# Side-chain replacements in a minibinder against a Knr4/Smi1-like protein

The target is a Knr4/Smi1-like domain-containing protein from a Bacteroidota bacterium.

Target sequence: MPEVDTPTLPPEYYRWLETARRFPMLNVWREGVLCSVKLSYLLEPQRGERDLFAHLERVRRFFPEGYLPLAYDVFGNLLLWDMREGAVYLHWQGTPPSRRIKVAPSLEDLCEKLYYRPIH

Starting binder sequence: SREFLRRLLFYARLFREAREIFRQELAENKKKSSPEQVAKFVKIYFENYESLQRQRDEFIKAFRQ

Here is the predicted structure of the unmutated complex.
Amino acid sequence: MPEVDTPTLPPEYYRWLETARRFPMLNVWREGVLCSVKLSYLLEPQRGERDLFAHLERVRRFFPEGYLPLAYDVFGNLLLWDMREGAVYLHWQGTPPSRRIKVAPSLEDLCEKLYYRPIH
Amino acid sequence: SREFLRRLLFYARLFREAREIFRQELAENKKKSSPEQVAKFVKIYFENYESLQRQRDEFIKAFRQ
């Protein structure tokens, strides 16, 4: 009998994680301009205070229920997954939580938008 | 203090990456975009960069308290 509980996320979440580790660049539209960002800090499911679940506590205080934090970009902006409707949003740091930009209709679509670019 | 140094180095990496992304994107924008669009890009970049500076400064302030 297992003595340790491990949170289980949907299979598409783990595919996103593997993809983002290899292809961390994303282009987003802001104010009519296409901006490249790097997803520089990927949150990972683990027990403890610091990683995905610690960040989930903060997210639950400020964002609609059902949102899961995925990553922070190079500017500290937060990538969020709406697990109920499937869409992925980027929330610009320093703006109200209601101000977020849809970057993909699903994690699968997000993965298709990720790419690699060397940052020297 | 080990955690403090790790977080400070993490911010240093983010600033370096942000500056390199800016250099690459500015060069591309100057080739493909109007002067007005280039000015918007620069404005958005500096807003993001300043936000990251505030995040780092807040971390340092909180740690020293």

All structures and binding outcomes here are computational predictions, and none has been measured.

## Design 1: Glu25→Asp

Q: Before I order the binder with Glu25→Asp, is it predicted to hurt binding?

A: No, it is predicted to help, and this becomes the working design. On binder helix 1, Asp25 keeps glutamate's salt bridge to target Arg117 and hydrogen bond to target Ser36, and also bonds to that serine's backbone. The shorter side chain may fit better against this strand.

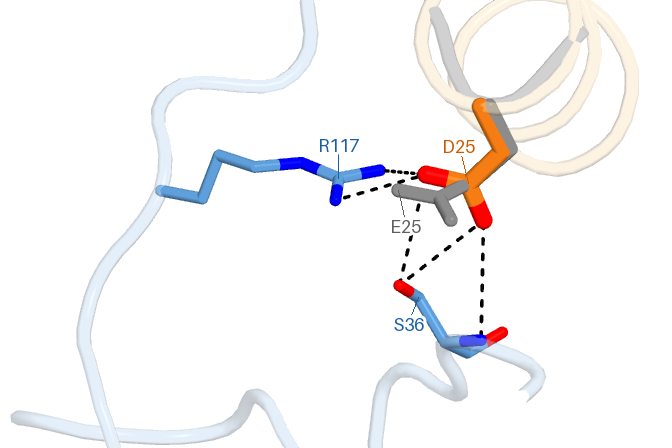
Glu25→Asp, with the old side chain gray, the new one orange, and target Ser36 and Arg117 blue. Dashes in these pictures mark polar contacts in a single prediction; only those that persist from model to model count as bonds in the text.

## Design 2: Leu14→Arg

Q: Should Leu14→Arg go into affinity maturation?

A: It is optional; predicted binding is about the same, and Leu14 stays. This helix 1 position trades nonpolar contact with target Val74 for a hydrogen bond to its backbone, while binder Asn48 loses its bond to target Arg30. The changes may cancel.

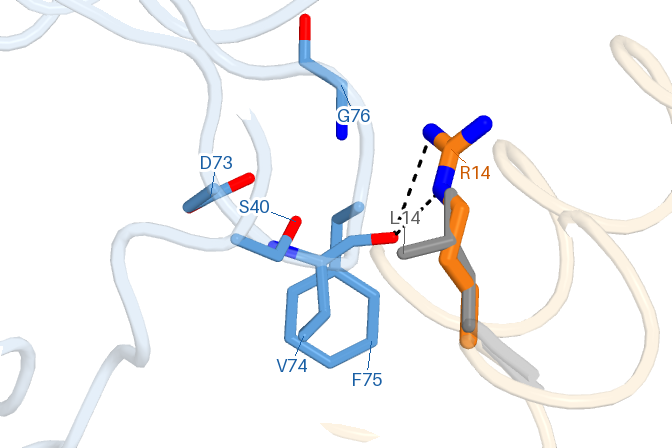
Leu14→Arg near target Ser40, Asp73, Val74, Phe75 and Gly76.

## Design 3: Asp25→Leu

Q: For Asp25→Leu, which way does binding move, if at all?

A: Downward: predicted binding deteriorates, so Asp25 stays. Leucine rests against target Ser36 but cannot reproduce the hydrogen bonds or the salt bridge to target Arg117. A bulky, nonpolar group probably suits this polar spot poorly.

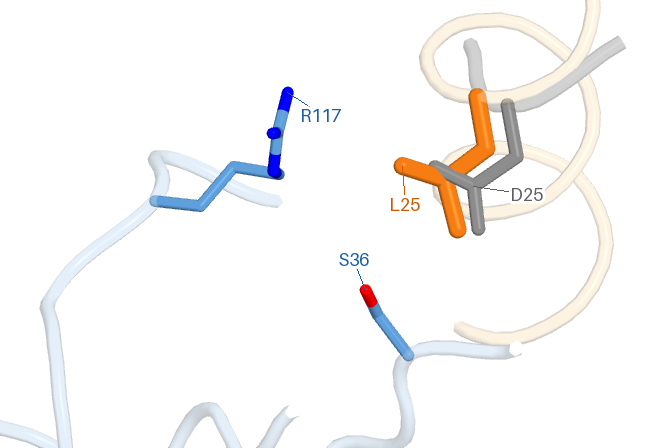
Asp25→Leu beside target Ser36 and Arg117.

## Design 4: Asp25→Leu/Ser51→Tyr

Q: How does Asp25→Leu/Ser51→Tyr alter the interaction with the target?

A: The modelled interaction is diminished, and neither replacement is kept. On helix 2, Tyr51 leans on target Gln93, which serine only grazes, but Leu25 again gives up aspartate's polar contacts. Any benefit from tyrosine is too small to rescue the pair.

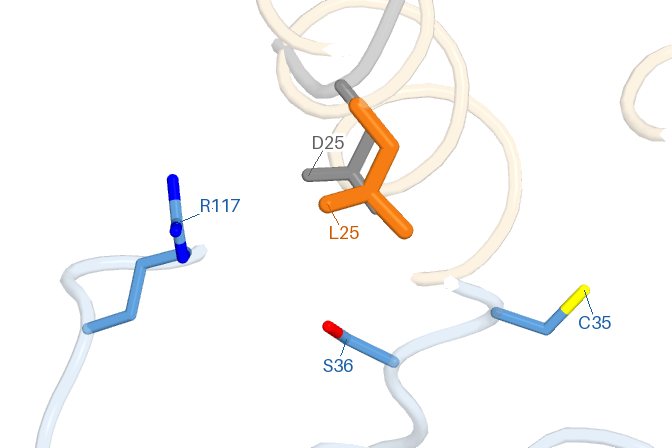
Asp25→Leu near target Cys35, Ser36 and Arg117.

## Design 5: Ile44→Val/Leu52→Gly

Q: Before Ile44→Val/Leu52→Gly goes on the order sheet, does it hurt binding?

A: Yes, predicted binding suffers, and the working design stands. On helix 2, Val44 retains isoleucine's contacts with target Arg30, Glu31, Val33 and Cys35. Gly52 loses most of leucine's contact with target Phe75, and binder Gln55 no longer bonds to that residue's backbone. Uncovering the ring is the likelier cause, though neither replacement is tested alone.

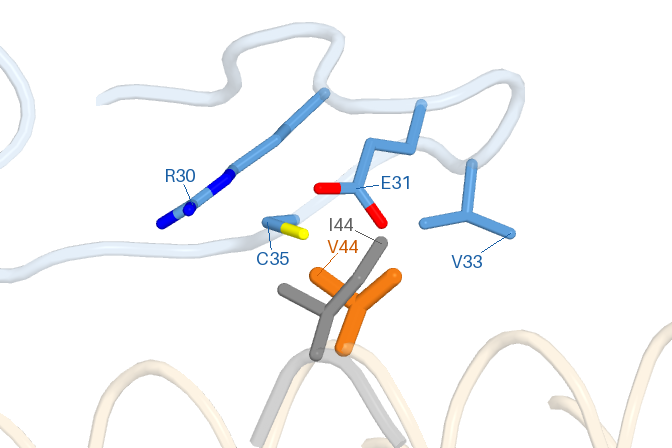
Ile44→Val among target Arg30, Glu31, Val33 and Cys35.

## Design 6: Glu20→Lys/Glu47→Asn

Q: Does Glu20→Lys/Glu47→Asn belong in affinity maturation?

A: No; it is predicted to undermine binding and is dropped. Lys20 on helix 1 keeps contact with target Ile119 and reaches His120 beside it. Asn47 on helix 2 escapes the like charge of target Glu31 but forfeits the salt bridge to target Arg30. Either replacement could be responsible.

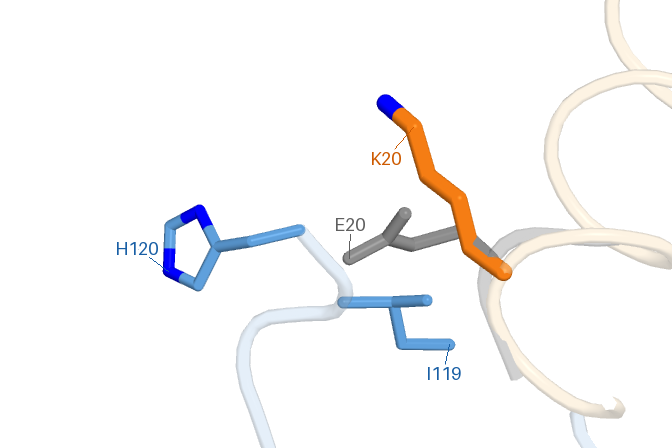
Glu20→Lys beside target Ile119 and His120.

## Design 7: Glu20→Met

Q: What is the direction of any binding change with Glu20→Met?

A: Downward: computed binding weakens, so Glu20 stays. Methionine touches target Ile119 and His120, whereas glutamate touches only the former. Binder Ile44 loses contact with target Glu31, but the contacts do not clearly explain the decline.

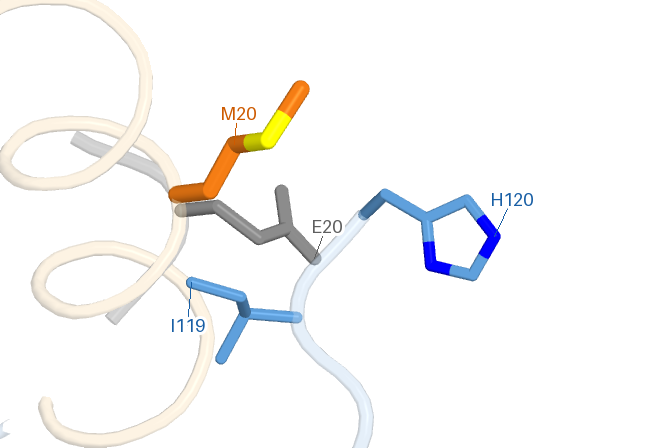
Glu20→Met beside target Ile119 and His120.

## Design 8: Ile21→Ala

Q: What does Ile21→Ala do to the interaction?

A: The predicted interaction is greatly diminished, and Ile21 stays. On helix 1, isoleucine nestles against target Ile119, while alanine merely brushes target Arg117. Binder Lys40 and Ile44 also lose touch with target Val33, suggesting that nonpolar bulk here helps seat both helices.

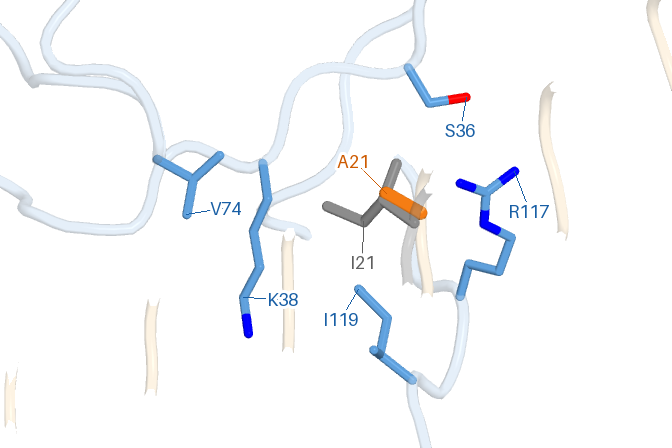
Ile21→Ala among target Ser36, Lys38, Val74, Arg117 and Ile119.

## Design 9: Ile21→Tyr

Q: If I order Ile21→Tyr, should I expect it to hurt binding?

A: Yes, predicted binding suffers badly, and tyrosine is discarded. The complex cannot be modelled reliably, so the new contacts are unknown. The large ring may not fit the space isoleucine occupies beside target Ile119.

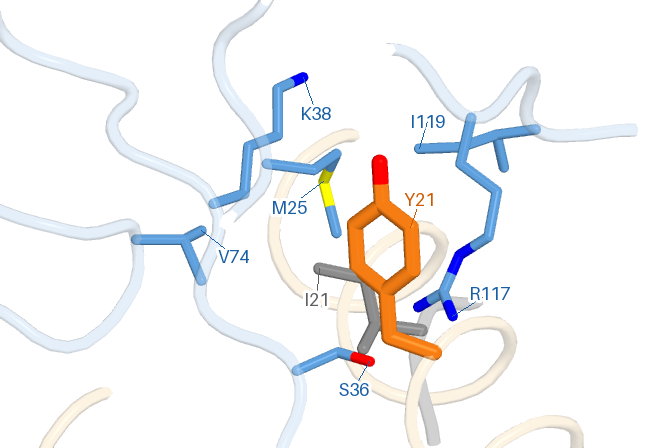
Ile21→Tyr with target Met25, Ser36, Lys38, Val74, Arg117 and Ile119.

## Design 10: Phe41→Val

Q: Should affinity maturation include Phe41→Val?

A: It is optional; modelled binding seems unaffected, and Phe41 stays. Both side chains reach target Val33 from helix 2, so a smaller nonpolar group apparently suffices.

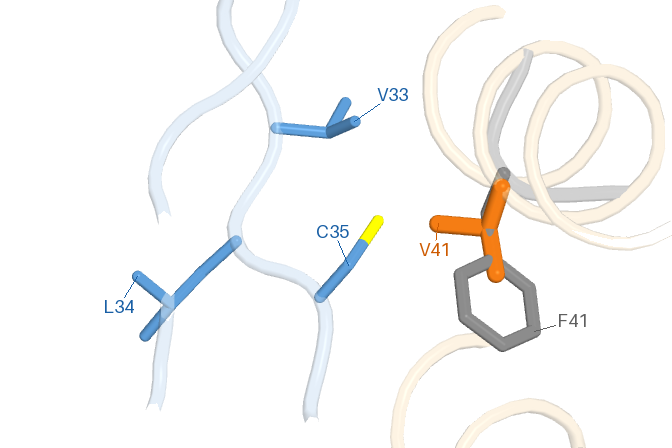
Phe41→Val near target Val33, Leu34 and Cys35.

## Design 11: Tyr49→Ile

Q: Which way, if any, does Tyr49→Ile shift binding?

A: There is no clear shift in predicted binding, and Tyr49 stays. From helix 2, isoleucine sits against target Phe75, which tyrosine only skims. The extra contact may add little because binder Tyr45, Asn48 and Leu52 already surround that ring.

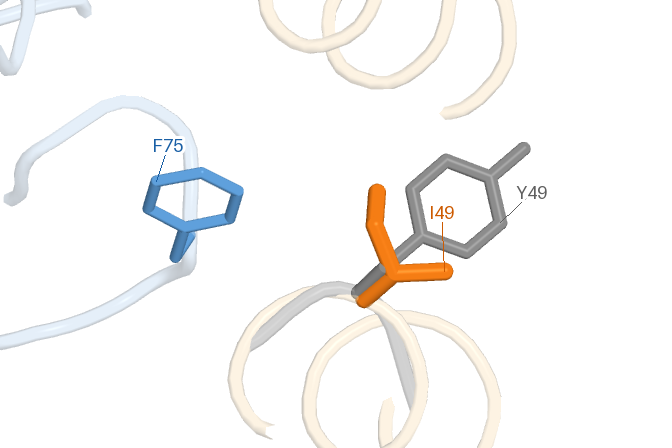
Tyr49→Ile beside target Phe75.

## Design 12: Asp25→Gly

Q: How does Asp25→Gly affect the interaction?

A: It leaves the predicted interaction essentially unaltered, and Asp25 stays. Glycine gives up the bonds to target Ser36 and Arg117, although binder Asn29 gains a hydrogen bond to the backbone of target Leu34. Since glutamate and leucine both trail aspartate, compactness may matter more here than the polar contacts.

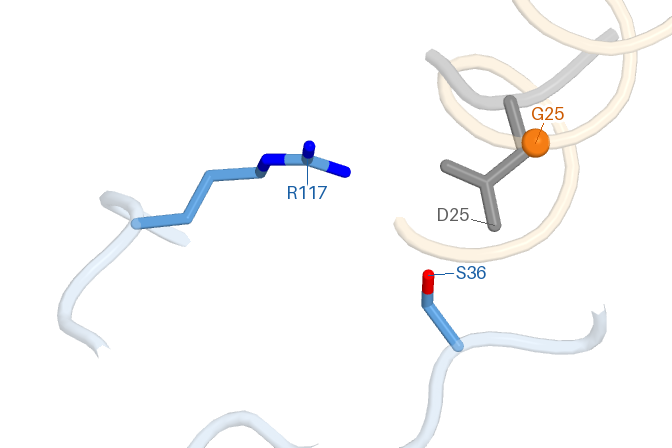
Asp25→Gly near target Ser36 and Arg117.

## Design 13: Ile21→Asp

Q: Before I add Ile21→Asp to the order, does it harm binding?

A: Yes, predicted binding falls sharply, so Ile21 stays. Aspartate forms salt bridges with target Lys38 and Arg117 but abandons the contact with target Ile119. Those bridges probably cannot repay the lost nonpolar fit and the cost of stripping water from a charge.

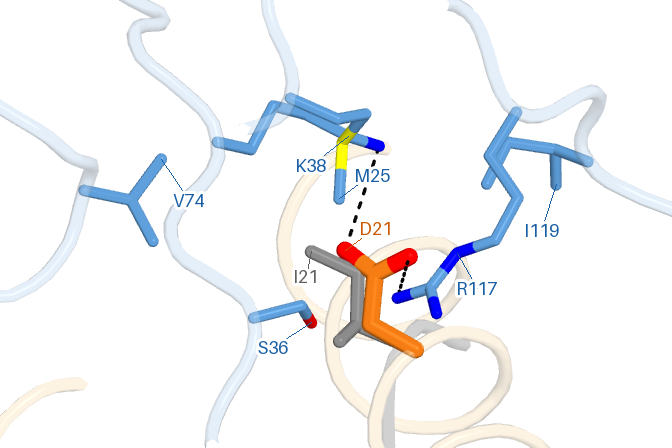
Ile21→Asp among target Met25, Ser36, Lys38, Val74, Arg117 and Ile119.

## Design 14: Glu17→Lys

Q: Is Glu17→Lys a candidate for affinity maturation?

A: It is optional; predicted binding hardly changes, and Glu17 stays. This helix 1 position loses its salt bridge to target Lys38 and hydrogen bond to target Ser40, but lysine lies along target Val74 and Ile119. Its hydrocarbon stem may compensate.

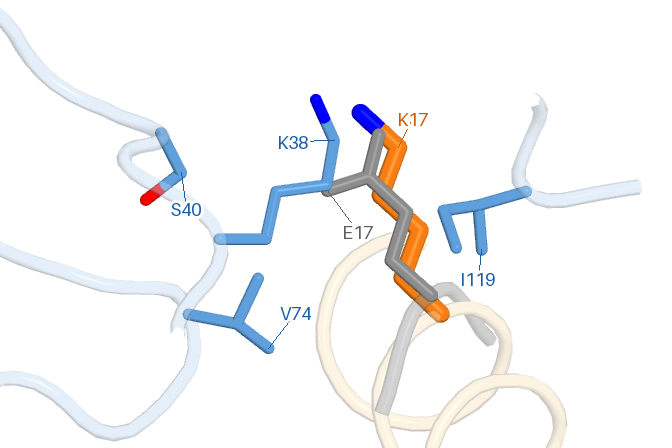
Glu17→Lys near target Lys38, Ser40, Val74 and Ile119.

## Design 15: Ala18→Gly

Q: For Ala18→Gly, what is the direction of any change in binding?

A: Upward: predicted binding improves, and Gly18 joins Asp25 in the working design. Alanine on helix 1 presses against target Phe75, whereas glycine only grazes target Val74 and Phe75. Removing the methyl group may ease crowding, but several contacts elsewhere disappear too, so the contacts alone do not explain the gain.

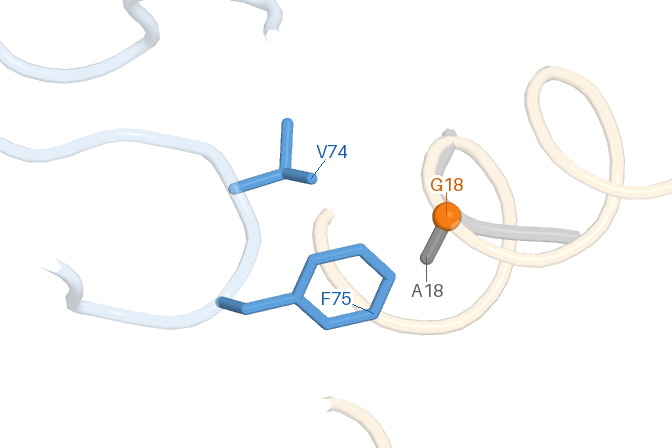
Ala18→Gly beside target Val74 and Phe75.

## Design 16: Phe10→Asp/Ile44→Leu

Q: How does Phe10→Asp/Ile44→Leu alter the interaction?

A: The modelled interaction is enhanced, and both replacements enter the working design. On helix 1, Asp10 has only marginal contact with target Tyr41, as does the phenylalanine it replaces. On helix 2, Leu44 stays against target Arg30 and exchanges target Cys35 for Glu31. Shedding a little-used ring or reshaping position 44 could help, but neither effect is isolated.

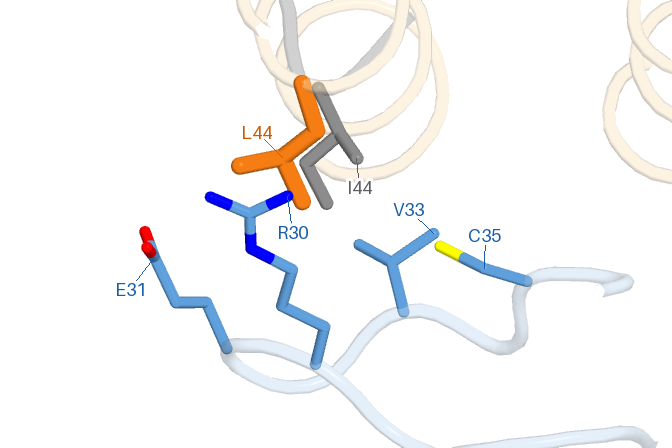
Ile44→Leu among target Arg30, Glu31, Val33 and Cys35.

## Phe10→Asp/Ala18→Gly/Glu25→Asp/Ile44→Leu together

Design 16 is the best overall and is predicted to bind far better than the starting binder.

Final sequence: SREFLRRLLDYARLFREGREIFRQDLAENKKKSSPEQVAKFVKLYFENYESLQRQRDEFIKAFRQ

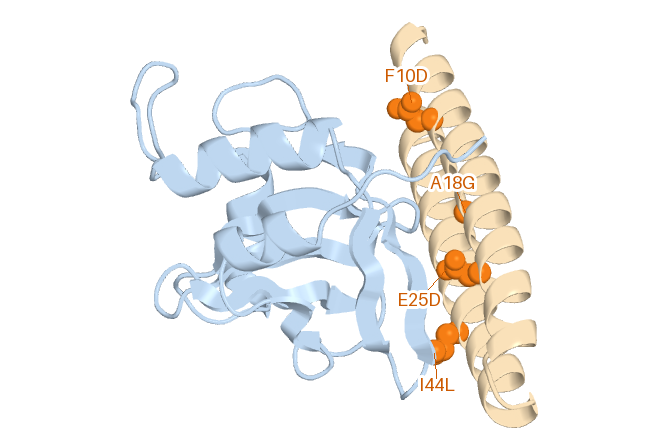
The final complex, with the target pale blue, the binder pale orange, and side chains that differ from the start as orange spheres.

## What this target wants from a binder

On binder helix 1, the predictions most strongly favor isoleucine at position 21, against target Ile119. They also favor a compact residue at 25, beside target Ser36, glycine over alanine at 18, and glutamate at 20.

On helix 2, they favor keeping Leu52 against target Phe75 and Glu47 paired with target Arg30, along with leucine at 44 when Asp10 accompanies it. These preferences all rest on paired replacements. Binder positions 14, 17, 41 and 49 tolerate the alternatives tried.

The predictions argue against a tiny, aromatic or acidic side chain at 21 and against nonpolar bulk at 25. At both positions, they appear to reward fit more than salt bridges.